Designing a minibinder for a TumE family protein

The target is a toxin-antitoxin system TumE family protein from Cyanophyceae.

Target sequence: MIGDIFGLTLVNNDFLEIAESFTMIEGHFVTLGYRYQWMDEQKKILRKRWDNVPHFPNLSNFPHHVHIIEESNVEPSKSRNILELIELIEKELGL

Starting binder sequence: MALILDANNREREINDDGDLIEVVTEVDDDRVTVTATIIRPDGSTSTLTGSGDVDDDRIELELVQVRVDADGNRVTTNLRLRRIR

Predicted starting complex, target first:
Amino acid sequence: MIGDIFGLTLVNNDFLEIAESFTMIEGHFVTLGYRYQWMDEQKKILRKRWDNVPHFPNLSNFPHHVHIIEESNVEPSKSRNILELIELIEKELGL
Amino acid sequence: MALILDANNREREINDDGDLIEVVTEVDDDRVTVTATIIRPDGSTSTLTGSGDVDDDRIELELVQVRVDADGNRVTTNLRLRRIR
Repeated sequence: MIGDIFGLTLVNNDFLEIAESFTMIEGHFVTLGYRYQWMDEQKKILRKRWDNVPHFPNLSNFPHHVHIIEESNVEPSKSRNILELIELIEKELGL
Repeated sequence: MALILDANNREREINDDGDLIEVVTEVDDDRVTVTATIIRPDGSTSTLTGSGDVDDDRIELELVQVRVDADGNRVTTNLRLRRIR
């Protein structure tokens, strides 16, 4: 298992933390776990966090879910890669 | 799909919405180049490109995103990516 953590500064200076773990299958890296955390510039306000930790088995698309503003506000989410997520965030920001 | 910035890599997938997604990472002599593309069924695209150094403690890339909607309208944005760990 291999993993890495990156930070992406968005156009409005919000911050997206990108943590992934992955393995190699048939010569390709495959994501096993992820945590994508969208915050304000100062990293004090959570806007959304997408992760696949299997805490919510009754939500659709288990184990994928999104926390919105507060940790306890959880909704189902489909699995997204970083490229899809950047576009989703930019659309939410009106960009 | 994994974000790989310190090794040569090519990932291609079609997601549940029918989008074609491709990410190519090329590393040459401590220099990384990343090209990532989403092509949607309606013909819209998003392309993310950038380059930088792959030094063992630091990866820092200036990324240029070009989005083209189905009508051909183009928007260019700049992002900054760096390794935290």

All structures and effects described here are computed predictions, and none has been checked by experiment.

Round 1. Problem: With the starting binder as the parent sequence, what does S46H do? Solution: Predicted binding is essentially unchanged. The serine, on the binder's fourth strand, hydrogen-bonds to target E87, while histidine rests against L83 and E87 of that helix. Trading a polar bond for packing seems to come out even, and the parent sequence stays.

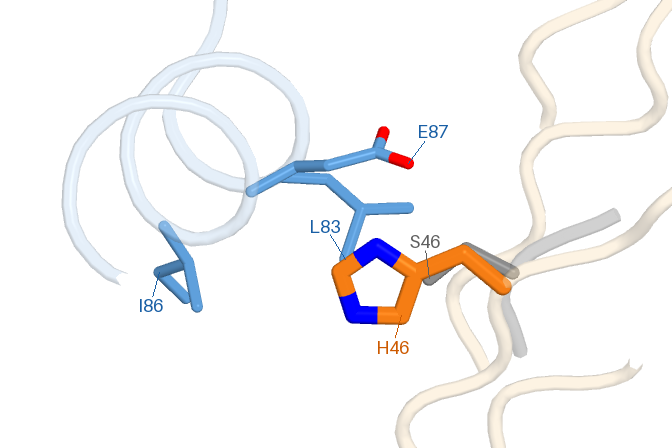
S46H near target L83, I86 and E87, with the old side chain gray, the new one orange and target residues blue. Each close-up shows one of several predicted models, with close polar atoms joined by dashes; the text goes by what most predictions agree on, which may be fewer bonds.

Round 2. Problem: How does the binder respond to A2I with S46T? Solution: The pair is predicted to improve binding. In the binder's N-terminal loop, A2 touches target F22 and forms a backbone hydrogen bond with T31. Isoleucine packs against F22, F29 and T31, plausibly covering this aromatic patch better. Threonine keeps the hydrogen bond to target E87, and binder R67 gains a salt bridge to the same glutamate. The credit cannot be divided, and both changes enter the parent sequence.

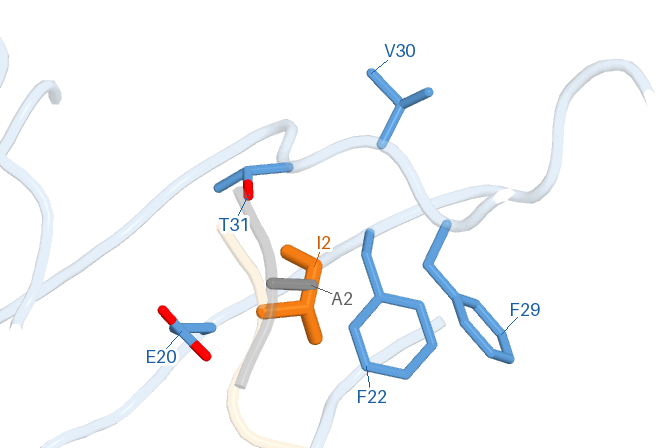
A2I beside target F22, F29 and T31.

Round 3. Problem: What follows from T25I and R82E? Solution: Together they are predicted to impair binding severely. Binder position 25 has no stable contact with the target in either form. Position 82, on the sixth strand, keeps its backbone pairing with target G7, and glutamate removes a like-charge encounter with K43, which ought to help. Binder L3 does lose its hold on target E20 and I82, but the local contacts leave the result unexplained. Neither change is kept.

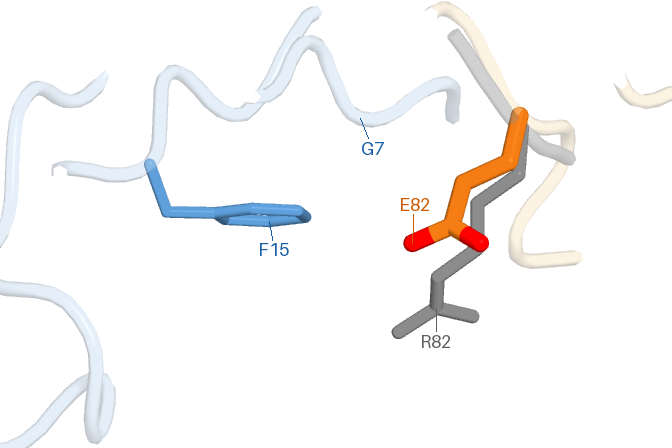
R82E with target G7 and F15.

Round 4. Problem: What is the effect of L48K? Solution: It is predicted to impair binding greatly. The leucine, on the fourth strand, only grazes target L83 and I86, and with lysine the binder cannot be placed reliably. A charge probably suits this hydrophobic helix face poorly, however light the original contact. Leucine stays.

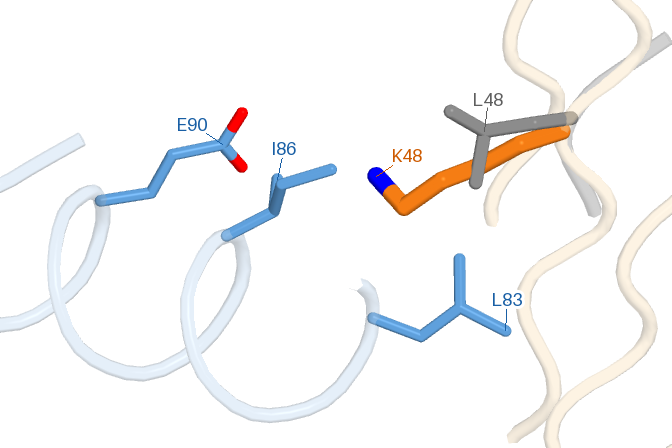
L48K overlaid on the parent's pose, near target L83, I86 and E90.

Round 5. Problem: How do N9D and R10F fare together? Solution: They are predicted to impair binding sharply and are dropped. On the binder's first strand, position 9 just brushes target F29 before and after, and position 10 makes no lasting contact. Binder L3 loses its contacts with target F6 and E20, so an indirect disturbance is possible, but the cause is unclear.

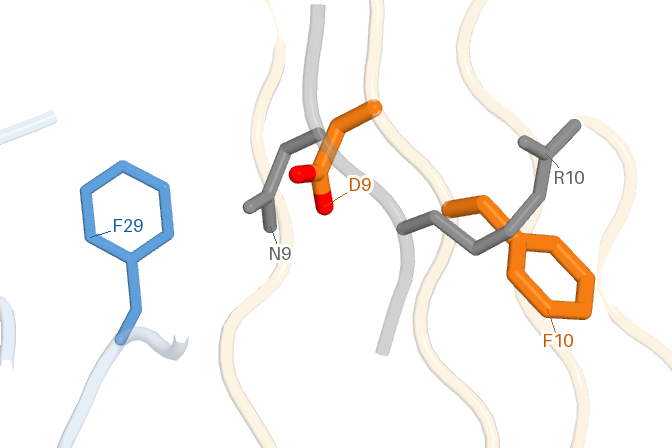
N9D and R10F near target F29.

Round 6. Problem: What happens with E11R and R80K? Solution: The combination is predicted to impair binding. Arginine at binder position 11 lies more fully against target F29 than glutamate does. On the sixth strand, lysine preserves R80's backbone pairing with target T9 but not its packing there, and binder R67 loses its salt bridge to E87. These losses may outweigh the gain, so the parent sequence stands.

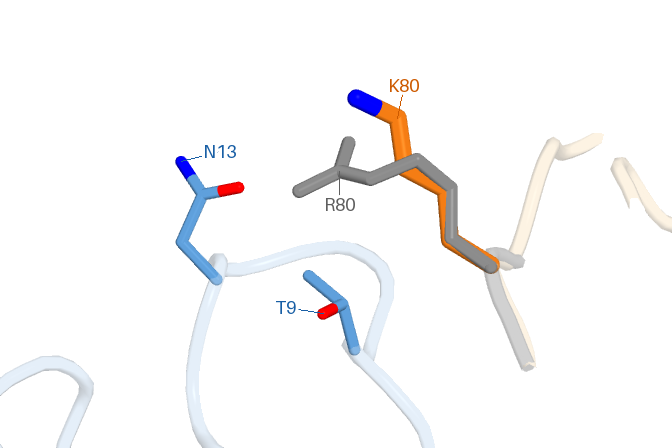
R80K with target T9 and N13.

Round 7. Problem: What do N15D and R85N do? Solution: They are predicted to impair binding heavily. Binder N15, on the first strand, hydrogen-bonds to target E84, whereas aspartate sets one negative charge beside another. At the binder's C-terminus, asparagine touches target D4 and I5 but lacks R85's backbone pairing with I5. Either repulsion or a frayed strand end could be responsible, and both changes are discarded.

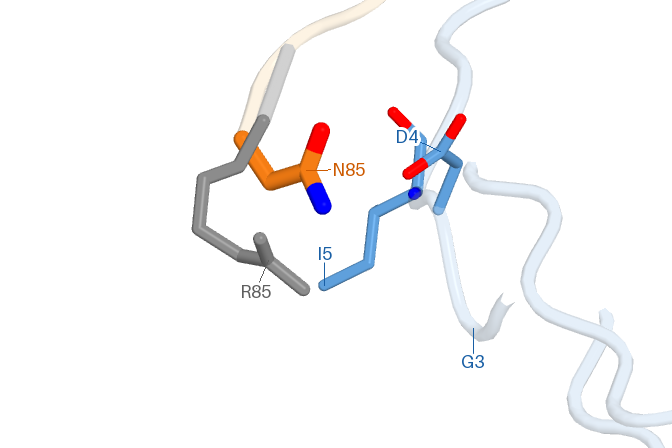
R85N beside target G3, D4 and I5.

Round 8. Problem: How does L79F compare with the parent sequence? Solution: This single change is predicted to impair binding greatly. From the sixth strand, leucine nestles among target L8, L10, V11 and I86. Phenylalanine gives up V11 and reaches E90, while binder L3 loses its contacts with target F6, E20 and I82. The rigid ring may fit this hydrophobic site badly enough to shift the binder. Leucine is retained.

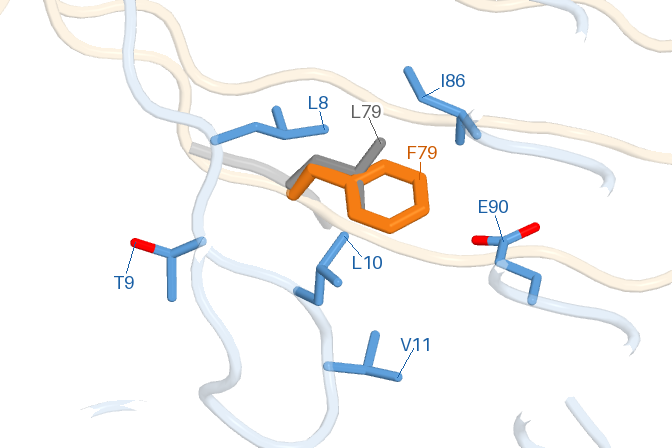
L79F among target L8, L10, V11, I86 and E90.

Round 9. Problem: What does R82M do on its own? Solution: It is predicted to impair binding severely and is set aside. Like glutamate in round 3, methionine keeps the backbone pairing with target G7 and ends the like-charge approach to K43, while binder L3 again loses contacts. Arginine appears to have a role here that its own contacts do not reveal.

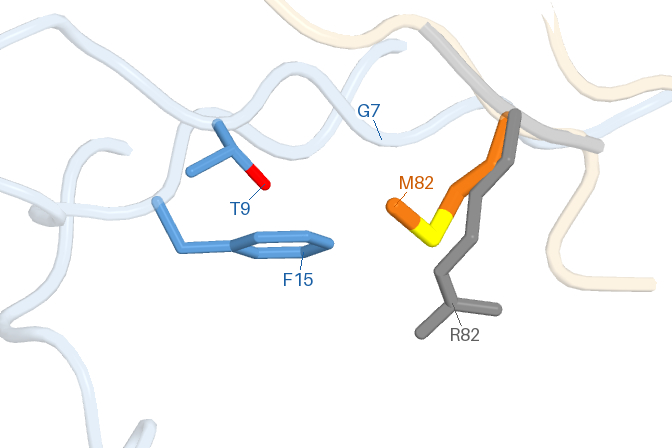
R82M with target G7, T9 and F15.

Round 10. Problem: What comes of L79M with I84A? Solution: The pair is predicted to impair binding drastically. Binder I84 pairs its backbone with target I5 and packs against I5, F6, G7 and F15, a surface alanine is too small to cover. Methionine puts a more flexible chain in L79's hydrophobic site. No dependable bound arrangement emerges, perhaps because the sixth strand is loosened in two places. Neither change survives.

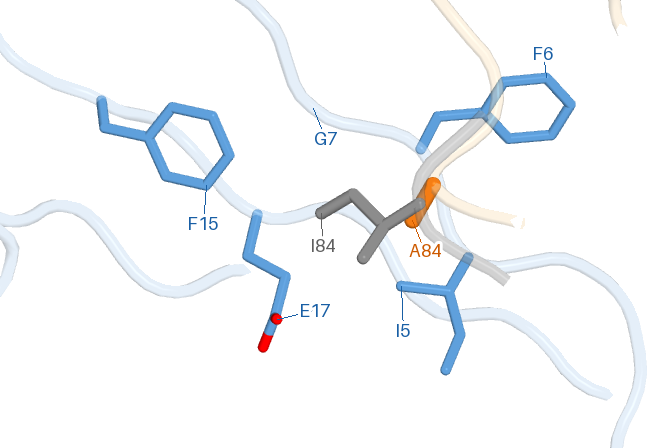
I84A near target I5, F6, G7 and F15.

Round 11. Problem: How does the binder fare with I2L and E13Y? Solution: These changes are predicted to impair binding markedly. Leucine still meets target F22 and F29 but exchanges T31 for E20. On the first strand, tyrosine keeps E13's hydrogen bond to target N81 and removes a negative charge near E84. Binder R67 loses its salt bridge to E87, yet nothing clearly accounts for so large a drop. The parent sequence is unchanged.

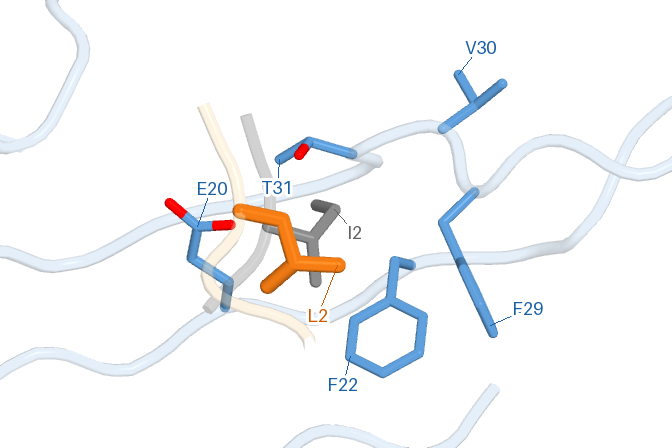
I2L beside target E20, F22, F29 and T31.

Round 12. Problem: What is the effect of R40E? Solution: It is predicted to impair binding strongly. R40, on the binder's third strand, forms a salt bridge with target E87, and with glutamate the position of the binder becomes uncertain. The likely reason is that the acidic helix loses a positive partner and faces a negative one instead. Arginine stays.

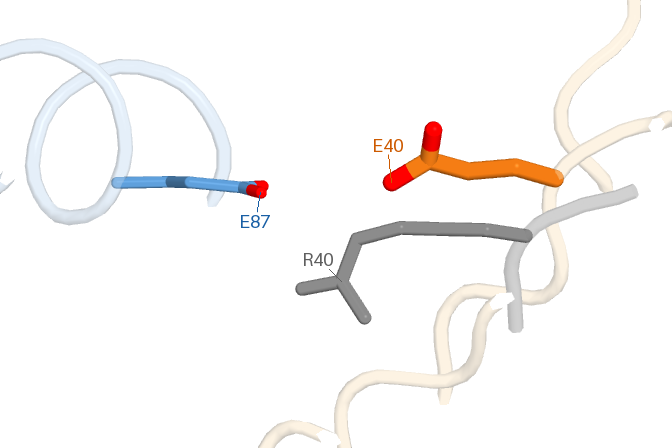
R40E near target E87.

Round 13. Problem: What happens with E11Q and T46I? Solution: Together they are predicted to improve binding. Uncharged glutamine packs against target F29, which glutamate only skims. Isoleucine replaces threonine's hydrogen bond to target E87 with packing, and binder R67 loses its salt bridge to that residue. As in round 1, the hydrogen bond from position 46 seems dispensable. Either change could supply the gain, and both join the parent sequence.

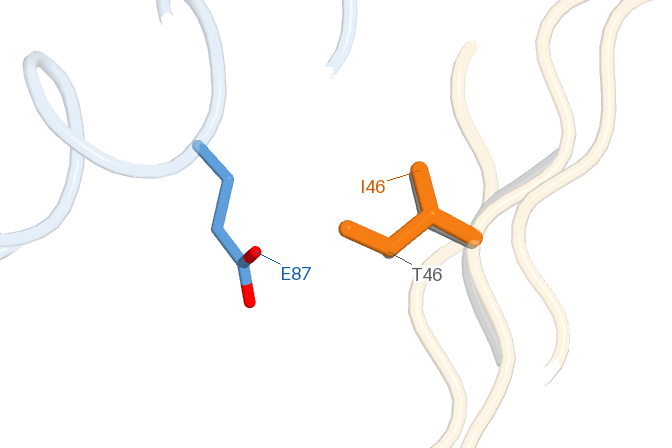
T46I beside target E87.

Round 14. Problem: What does D17N do? Solution: It is predicted to improve binding and joins the parent sequence. In a binder loop, D17 forms a salt bridge with target K78, while asparagine has no persistent contact. Binder M1 and I46 now reach target L83, and Q65 reaches I86. Binder E13 and N15 lose hydrogen bonds to target N81 and E84, but E13 also escapes E84's like charge. Releasing the loop may let the binder settle onto the helix's hydrophobic face.

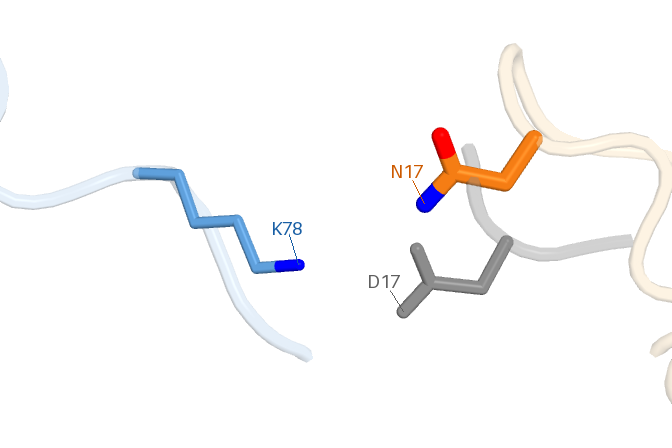
D17N near target K78.

Round 15. Problem: How do I2F and R67E affect the binder? Solution: They are predicted to impair binding severely. Phenylalanine spreads over target E20, F22, F29, V30 and T31. On the fifth strand, however, R67 packs against target E87, salt-bridges to E90 and hydrogen-bonds to the backbone of L95, and glutamate replaces all this with a like charge near E87. The charge reversal is the likelier cause, though it is not tested alone. Both changes are dropped.

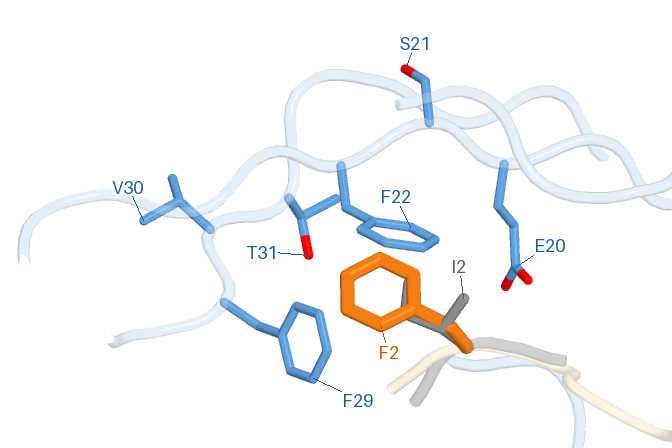
I2F among target E20, F22, F29, V30 and T31.

Round 16. Problem: What follows from R80G and R83M? Solution: Binding is predicted to be greatly impaired. Binder R80 pairs with and packs against target T9, while R83 lies against F6 and salt-bridges to D4. The variant has no trustworthy binding geometry. Glycine may make the sixth strand too flexible, and methionine cannot form the salt bridge. Both arginines remain.

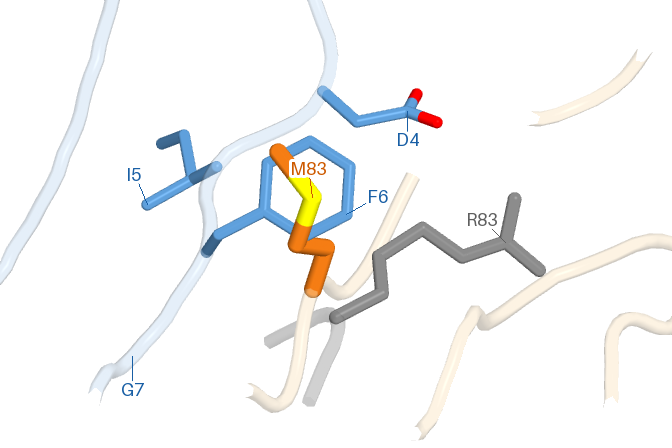
R83M overlaid on the parent's pose, near target D4, I5, F6 and G7.

Round 17. Problem: What do L3P and R40Q do? Solution: They are predicted to impair binding drastically. Binder L3 packs against target F6, I18 and I82 and makes a backbone hydrogen bond to E20. Proline restricts the backbone and has no amide hydrogen to donate, while glutamine, like glutamate in round 12, cannot salt-bridge to target E87. Either could explain why no convincing complex is found, and neither is kept.

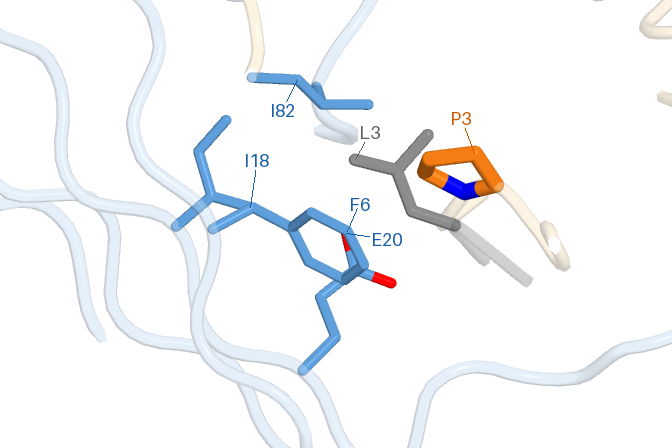
L3P near target F6, I18, E20 and I82.

The best design is the parent sequence from round 14. It differs from the start by A2I, E11Q, D17N and S46I, is predicted to bind far better, and has a confidently modelled interface.

Final binder sequence: MILILDANNRQREINDNGDLIEVVTEVDDDRVTVTATIIRPDGSTITLTGSGDVDDDRIELELVQVRVDADGNRVTTNLRLRRIR

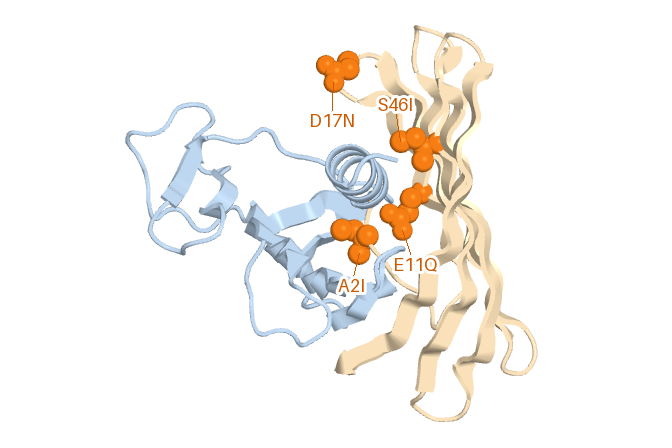
The final complex, with the target pale blue, the binder pale orange and side chains that differ from the start as orange spheres.

The predictions favor a binder whose sixth strand pairs with the target's backbone at I5, G7 and T9, with hydrophobic L79, L81 and I84 covering target F6, L8, L10, F15 and I86. Binder R80, R82 and R83 are best preserved, although the reason for R82 is unclear. At the N-terminus, the favored design sets I2, L3 and I4 against a hydrophobic surface that includes target F6, I18, F22 and F29, with neutral Q11 also meeting F29.

Along the target helix, the predictions favor nonpolar side chains at binder positions 36, 38, 46 and 48 around L83, arginines at 40 and 67 for E87 and E90, and asparagine over aspartate at 17. They argue against adding negative charge opposite target E84, E87 or E90, putting lysine at binder position 48 or phenylalanine at 79, and trimming the sixth strand's side chains, though several of these warnings rest on paired changes.